# A nanobody against organomercurial lyase, variant by variant

Our target is organomercurial lyase from Actinomycetes, or possibly a single domain of it. The site we are looking at combines a stretch of β-sheet with the helices on either side.

Target sequence: MQITVLTVPGCPNAPLARQRVTAALAGRHAEVDLVEVHDQAQAVEFGMTGSPTILLDGVDPLADEGAVPSVSCRLYRDEDGAVAGAPSVAALREALGGSGRPEQVAPGD

Starting nanobody: QGQLVESGGGLVQPGGSLRLSCADAGSILGGFYMAWYRQAPGKERELVARIILRSYTEYADFVKGRFTISRDNAKSTLYLQMNSLKPEDTAMYYCARERITWDEPYTYWGQGTRVTVSA

Residues are numbered sequentially along each chain, without an antibody scheme. Every structure and every shift in binding here comes from computation, with nothing measured.

Let's get our bearings. In the nanobody's CDR3, Ile100 pairs backbone to backbone with target Leu34, while Arg97 and Arg99 meet the acidic patch of target Glu31 and Asp33. Binder Trp102 lies between strand and helix, and Asp103 forms a salt bridge with target Arg18. Phe32 of CDR1 rests on the sheet, and CDR2 faces the target helix bearing Gln42, Glu45 and Phe46.

Each variant is built on the best design so far, which we call the reference, and compared with it. All changes are in the nanobody.

## 1. Y33R + Y56R

With Y33R + Y56R, predicted affinity falls. In the reference, Tyr33 of CDR1 only grazes target Leu34, Val35 and Glu36, while Tyr56 of CDR2 lies against target Gln42 and Phe46. The variant cannot be placed reliably, so we cannot tell what either arginine does or which is responsible. We keep the starting design.

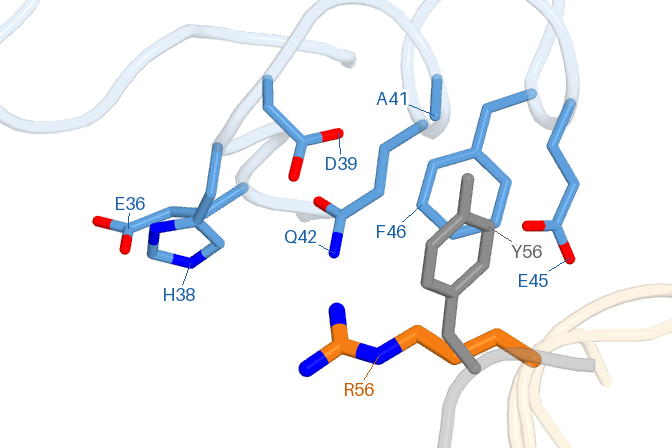
Y56R near target Gln42, Glu45 and Phe46, with the old side chain in gray, the new one in orange and target residues in blue. Here and below, any dashes link polar atoms that lie close in one sampled model; only those that persist from model to model count as bonds in the text.

## 2. Y56N + W102D

Y56N + W102D makes the modelled interaction much weaker, and no trustworthy pose emerges. Binder Trp102 normally nestles among target Val5, Arg18, Val21, Val32 and Leu34. A short, charged aspartate is probably a poor match for that largely greasy surface, though binder position 56 loses its ring at the same time.

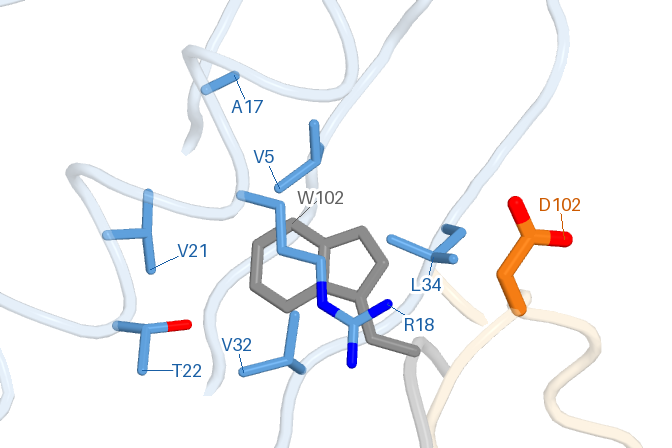
W102D, superimposed on the reference pose, among target Val5, Arg18, Val21, Val32 and Leu34.

## 3. T101V + W102Q

Predicted binding is greatly reduced by T101V + W102Q. Thr101 in CDR3 only brushes target Val32 and Leu34, and valine is about the same size. Glutamine, however, replaces the broad indole of binder Trp102 with a flexible polar group. That seems the likelier cause, but the changes come together and the variant's pose is uncertain.

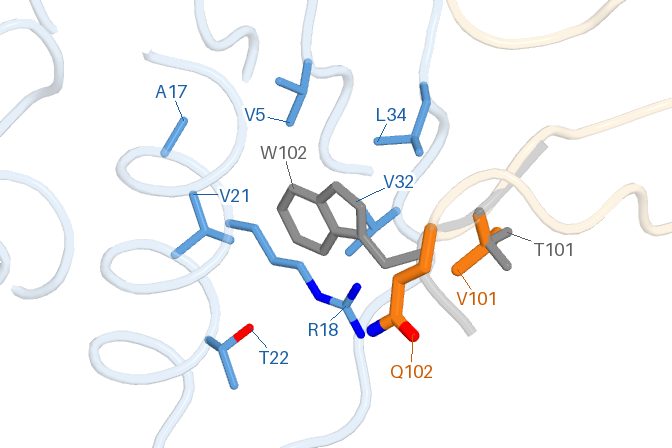
W102Q and T101V, overlaid on the reference pose, with target Arg18, Val21, Val32 and Leu34.

## 4. Y33L + R54Y

The Y33L + R54Y variant underperforms in silico. Binder Tyr33 has just a glancing contact with the target strand, and Arg54 in CDR2 hydrogen-bonds to target Glu45 through its backbone, which tyrosine could do too. With no dependable pose for the variant, the contacts leave this loss unexplained.

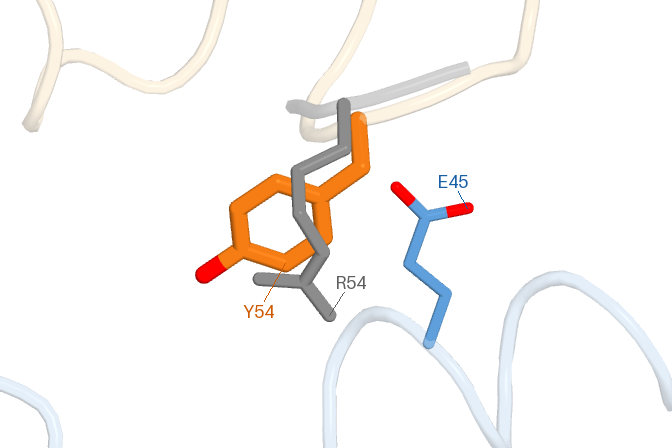
R54Y, placed on the reference pose, beside target Glu45.

## 5. G30N + S55V

With G30N + S55V, predicted affinity rises. In CDR1, Gly30 has no lasting contact, whereas Asn30 reaches target Gln2. In CDR2, Ser55 gives up its backbone and side-chain hydrogen bonds to target Glu45, and Val55 leans against that residue instead.

Exposed hydrogen bonds compete with water, so trading them for packing may cost little, although either change could supply the gain. Both are carried into the new reference, where binder Tyr33 now rests against target Val35.

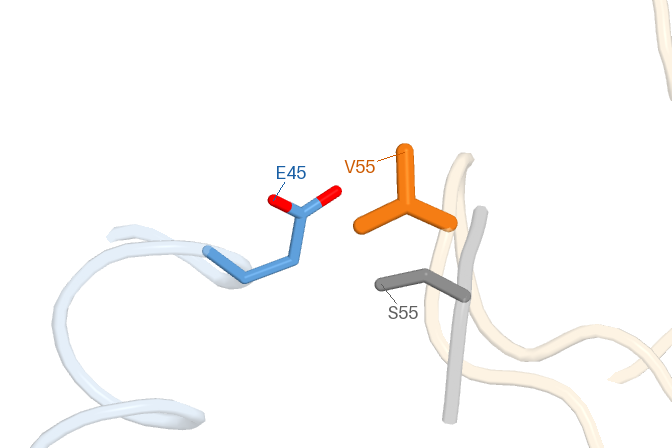
S55V next to target Glu45.

## 6. Y56Q + T101L

Y56Q + T101L sharply decreases predicted affinity. In our new reference, binder Tyr56 sits against target Gln42, and binder Thr101 still skims the strand. Glutamine removes a flat packing surface, and leucine adds bulk right beside binder Trp102. Either might hurt, but the variant has no reliable pose to check.

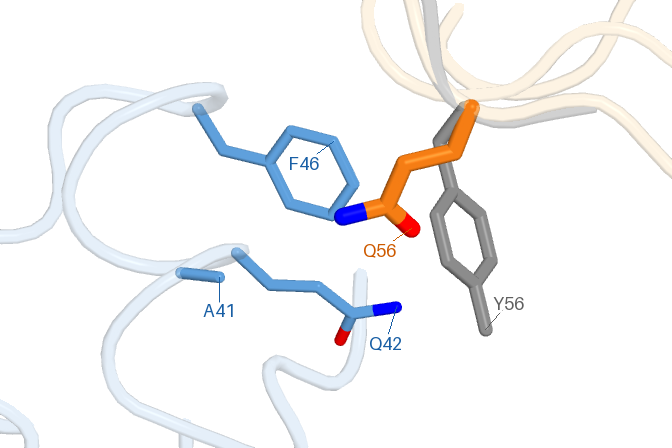
Y56Q, superimposed on the reference pose, with target Ala41, Gln42 and Phe46.

## 7. V55R + T101V

For V55R + T101V, the modelled interaction gets far weaker. Binder Val55 touches target Glu45, so you might expect arginine there to form a salt bridge, yet no convincing pose appears. A nearby opposite charge is no guarantee. The other change may also matter, since it takes the hydroxyl from binder Thr101.

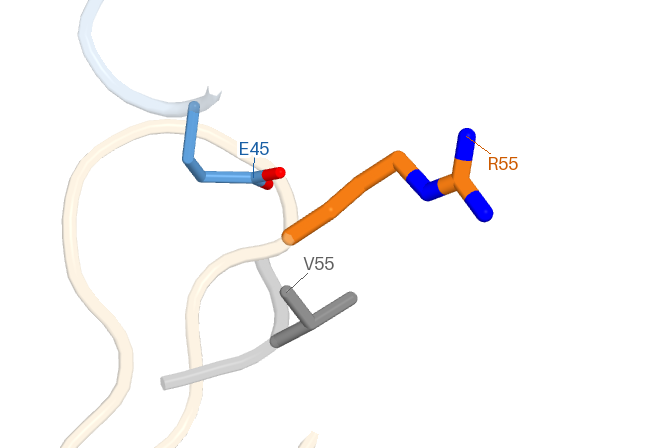
V55R beside target Glu45.

## 8. V55G + Y56S

Predicted affinity falls steeply with V55G + Y56S. These CDR2 neighbours ordinarily cover target Glu45 and Gln42, respectively. Shrinking both presumably strips away surface that meets the helix, and glycine may loosen the loop. That remains an inference, because the variant's placement is unresolved.

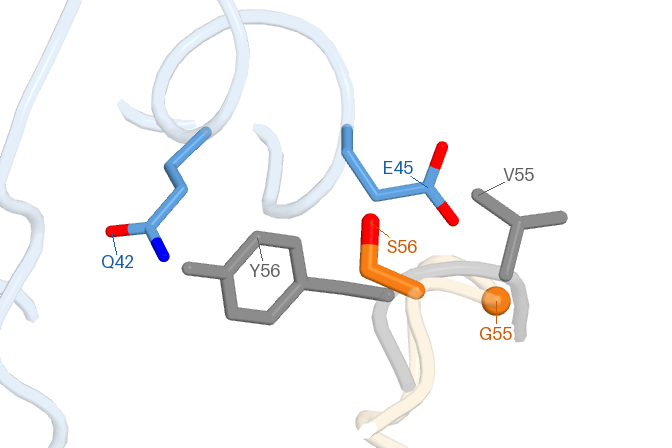
Y56S and V55G, overlaid on the reference pose, with target Gln42 and Glu45.

## 9. L53Y + T101M

L53Y + T101M underperforms in silico by a wide margin. Leu53 in CDR2 fits against target Glu45 and Phe46, while binder Thr101 hardly meets the strand. Both replacements are larger, so crowding is plausible, though we have no firm pose. Every variant that alters position 101 has fared poorly, but always alongside another change.

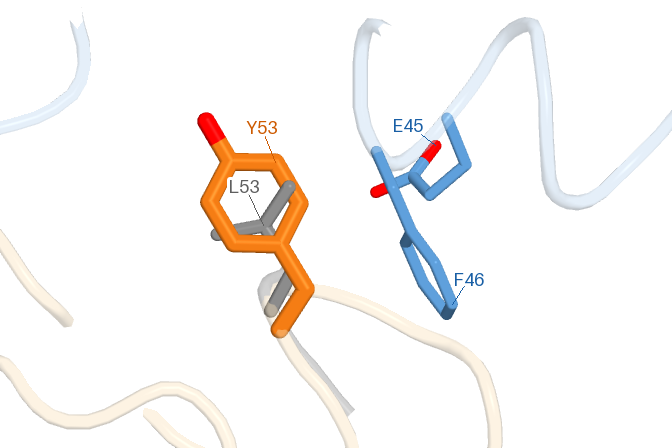
L53Y next to target Glu45 and Phe46.

## 10. L53G + R97Y

With L53G + R97Y, predicted binding is reduced. Binder Gly53 keeps only a trace of leucine's contact with target Glu45 and Phe46. In CDR3, Arg97 forms salt bridges with target Glu31 and Asp33, whereas the neutral Tyr97 merely grazes Asp33.

The effects spread: binder Tyr33 and Arg54 gain hydrogen bonds, but binder Arg99 loses one to the backbone of target Val32, and binder Phe32 and Val55 lose some packing. The lost charge pairing and packing probably outweigh the gains.

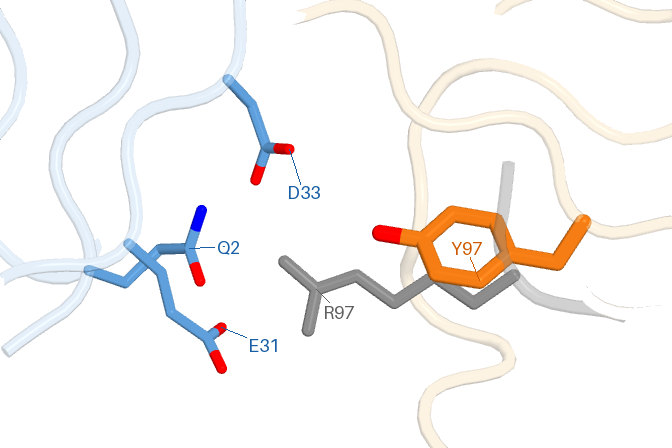
R97Y with target Gln2, Glu31 and Asp33.

## 11. F32G + R54V

Predicted affinity decreases for F32G + R54V. Binder Phe32 spans a mostly nonpolar patch of target Thr4, Leu6, Val35, Phe46 and Leu55, while Gly32 scarcely reaches target Asp33 and Val35. Binder position 54 loses its faint contact with target Glu45.

Elsewhere, binder Leu53 trades target Glu45 for Val35, and binder Arg97 loses its salt bridge to target Glu31. Uncovering the nonpolar patch is a plausible part of the cost.

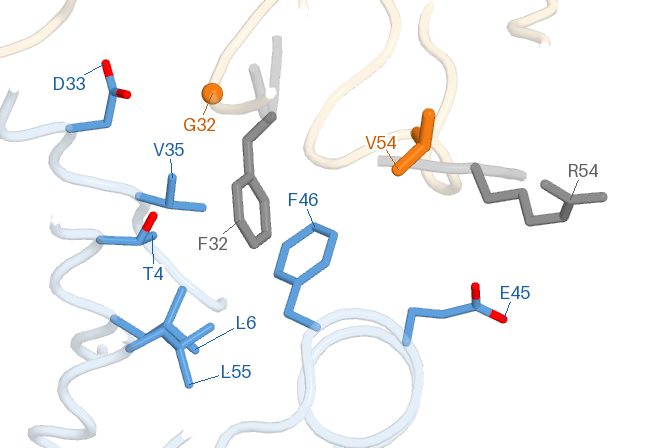
F32G and R54V with target Thr4, Leu6, Asp33, Val35, Glu45, Phe46 and Leu55.

## 12. F32W + Y33R

F32W + Y33R greatly weakens the modelled interaction. Despite its size, binder Trp32 gives up the phenylalanine's patch and lies against only target Asp33. Binder Arg33 loses tyrosine's contact with target Val35 and finds no steady partner. The larger ring may not fit, and a charged side chain seems ill suited to covering a valine.

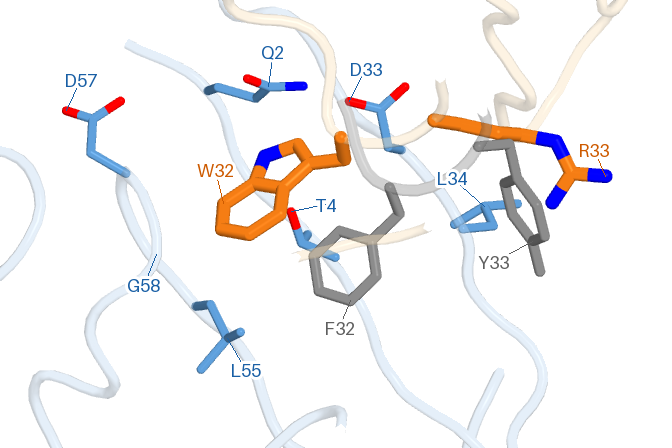
F32W and Y33R near target Gln2, Thr4, Asp33, Leu34 and Leu55.

## 13. Y33I + I100R

With Y33I + I100R, predicted affinity falls a long way. Binder Ile33 only brushes target Leu34 and Val35. Binder Arg100 preserves the backbone hydrogen bond to target Leu34 but loses isoleucine's packing there.

Binder Phe32 also lets go of target Leu6 and Phe46, and binder Leu53 of target Glu45. A new hydrogen bond from binder Tyr56 to target Gln42 apparently cannot make up for so much lost packing.

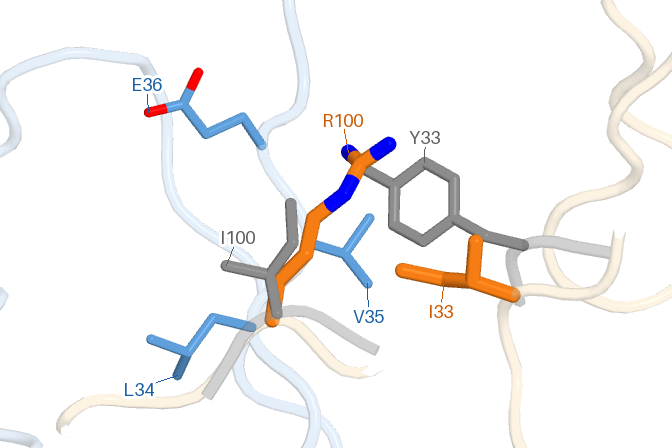
I100R and Y33I along target Leu34, Val35 and Glu36.

## 14. Y33L + Y108K

Y33L + Y108K leaves predicted binding much reduced, with no credible pose. The changes remove the ring that binder Tyr33 sets against target Val35, and the CDR3 tyrosine that hydrogen-bonds to target Glu31. Lysine could in principle pair with that glutamate, but we see no evidence that it does.

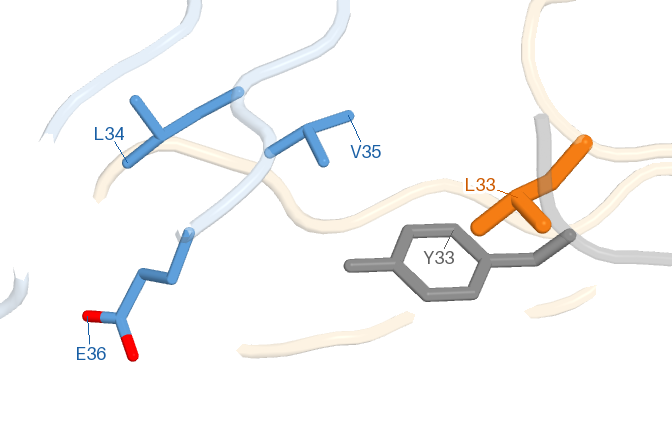
Y33L beside target Leu34, Val35 and Glu36.

## 15. I52M + I100T

The I52M + I100T variant underperforms heavily in silico. Ile52 in CDR2 normally meets target Phe46, and binder Ile100 both hydrogen-bonds to and lies against target Leu34. Methionine is more flexible and threonine smaller and more polar, so both contacts may suffer, though the variant cannot be positioned with confidence.

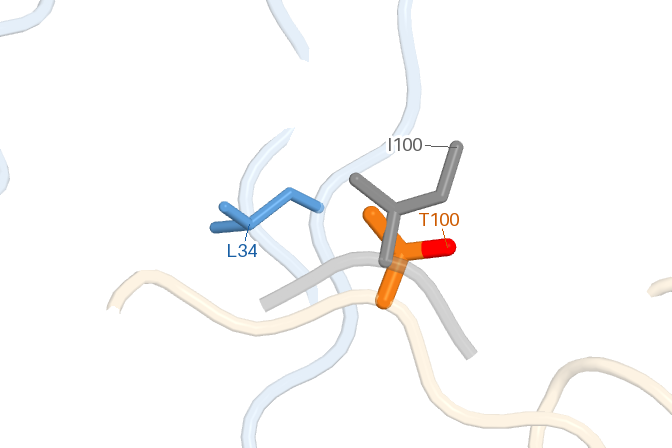
I100T next to target Leu34.

## 16. F32P + Y56R

For F32P + Y56R, the modelled interaction gets stronger. Binder Pro32 covers target Thr4, Asp33 and Val35, a more compact footprint than phenylalanine's. Binder Arg56 keeps the contact with target Gln42, reaches Phe46 and forms a salt bridge with Glu45.

Around them, binder Leu53 shifts from target Glu45 to Val35, binder Val55 gains target Phe46, and binder Ile100 loses its packing on target Leu34.

Arginine plausibly suits this helix by offering both a long packing surface and a positive tip, and proline may stiffen CDR1. Remember, though, that Y56R loses in variant 1, with Y33R and on a different background, so we cannot credit either change alone. Both go into the new reference.

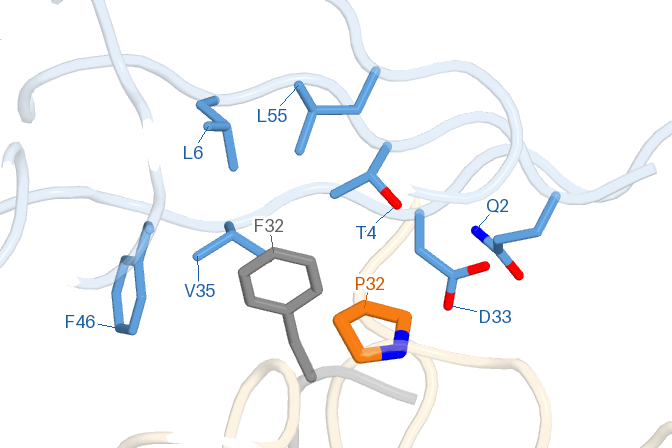
F32P with target Thr4, Leu6, Asp33, Val35, Phe46 and Leu55.

## 17. I100L + W102M

Predicted affinity decreases sharply with I100L + W102M. Binder Leu100 keeps the backbone hydrogen bond and adds packing against target Leu34 and Glu36, and binder Tyr33 gains a hydrogen bond to the Glu36 backbone. Binder Met102 touches target Ala14, Arg18 and Leu34, but misses Val5, Val21 and Val32, which tryptophan covers. Leaving those valines probably costs more than the new contacts return, and the reference stands.

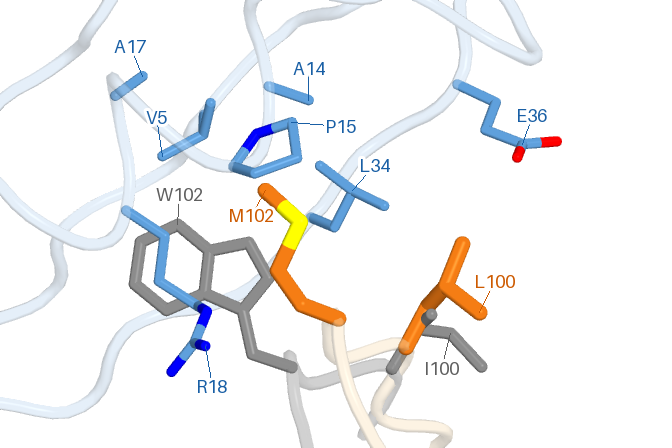
W102M and I100L with target Val5, Ala14, Arg18, Leu34 and Glu36.

## The overall best design

The best design is variant 16, which carries G30N + F32P + S55V + Y56R. Its predicted binding is far better than that of the start, and its modelled interface is moderately confident.

Final nanobody: QGQLVESGGGLVQPGGSLRLSCADAGSILNGPYMAWYRQAPGKERELVARIILRVRTEYADFVKGRFTISRDNAKSTLYLQMNSLKPEDTAMYYCARERITWDEPYTYWGQGTRVTVSA

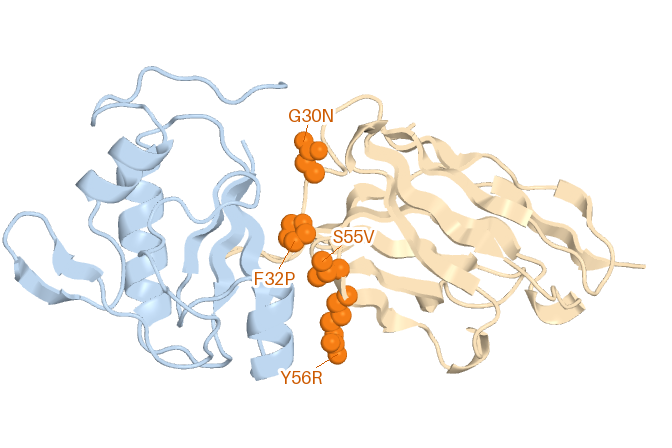
The whole final complex, with the target in pale blue, the nanobody in pale orange and the side chains that differ from the start as orange spheres.

## What this target wants from a binder

Because the changes come in pairs, our lessons about single positions are inferences. In CDR3, the predictions favor tryptophan at 102, spread across target Val5, Val21, Val32 and Leu34, and isoleucine at 100, its backbone paired with target Leu34. They favor keeping complementary charges too: binder Arg97 and Arg99 at the acidic patch of target Glu31 and Asp33. Binder Asp103 pairs with target Arg18, though it is never varied.

In CDR2, the favored arrangement sets aliphatic Ile52, Leu53 and Val55 around target Phe46, with binder Arg56 bridging to target Glu45. In CDR1, it keeps Tyr33 against target Val35 and puts proline at 32, at least in company with Arg56.

As for what to avoid, the predictions go against variants that replace binder Trp102 or Tyr33, put polar side chains at 100, remove the charge at 97, shrink the CDR2 side chains facing the helix, or place glycine or tryptophan at 32. They favor a binder that covers the nonpolar patches closely and sets opposite charges where they can reach their partners.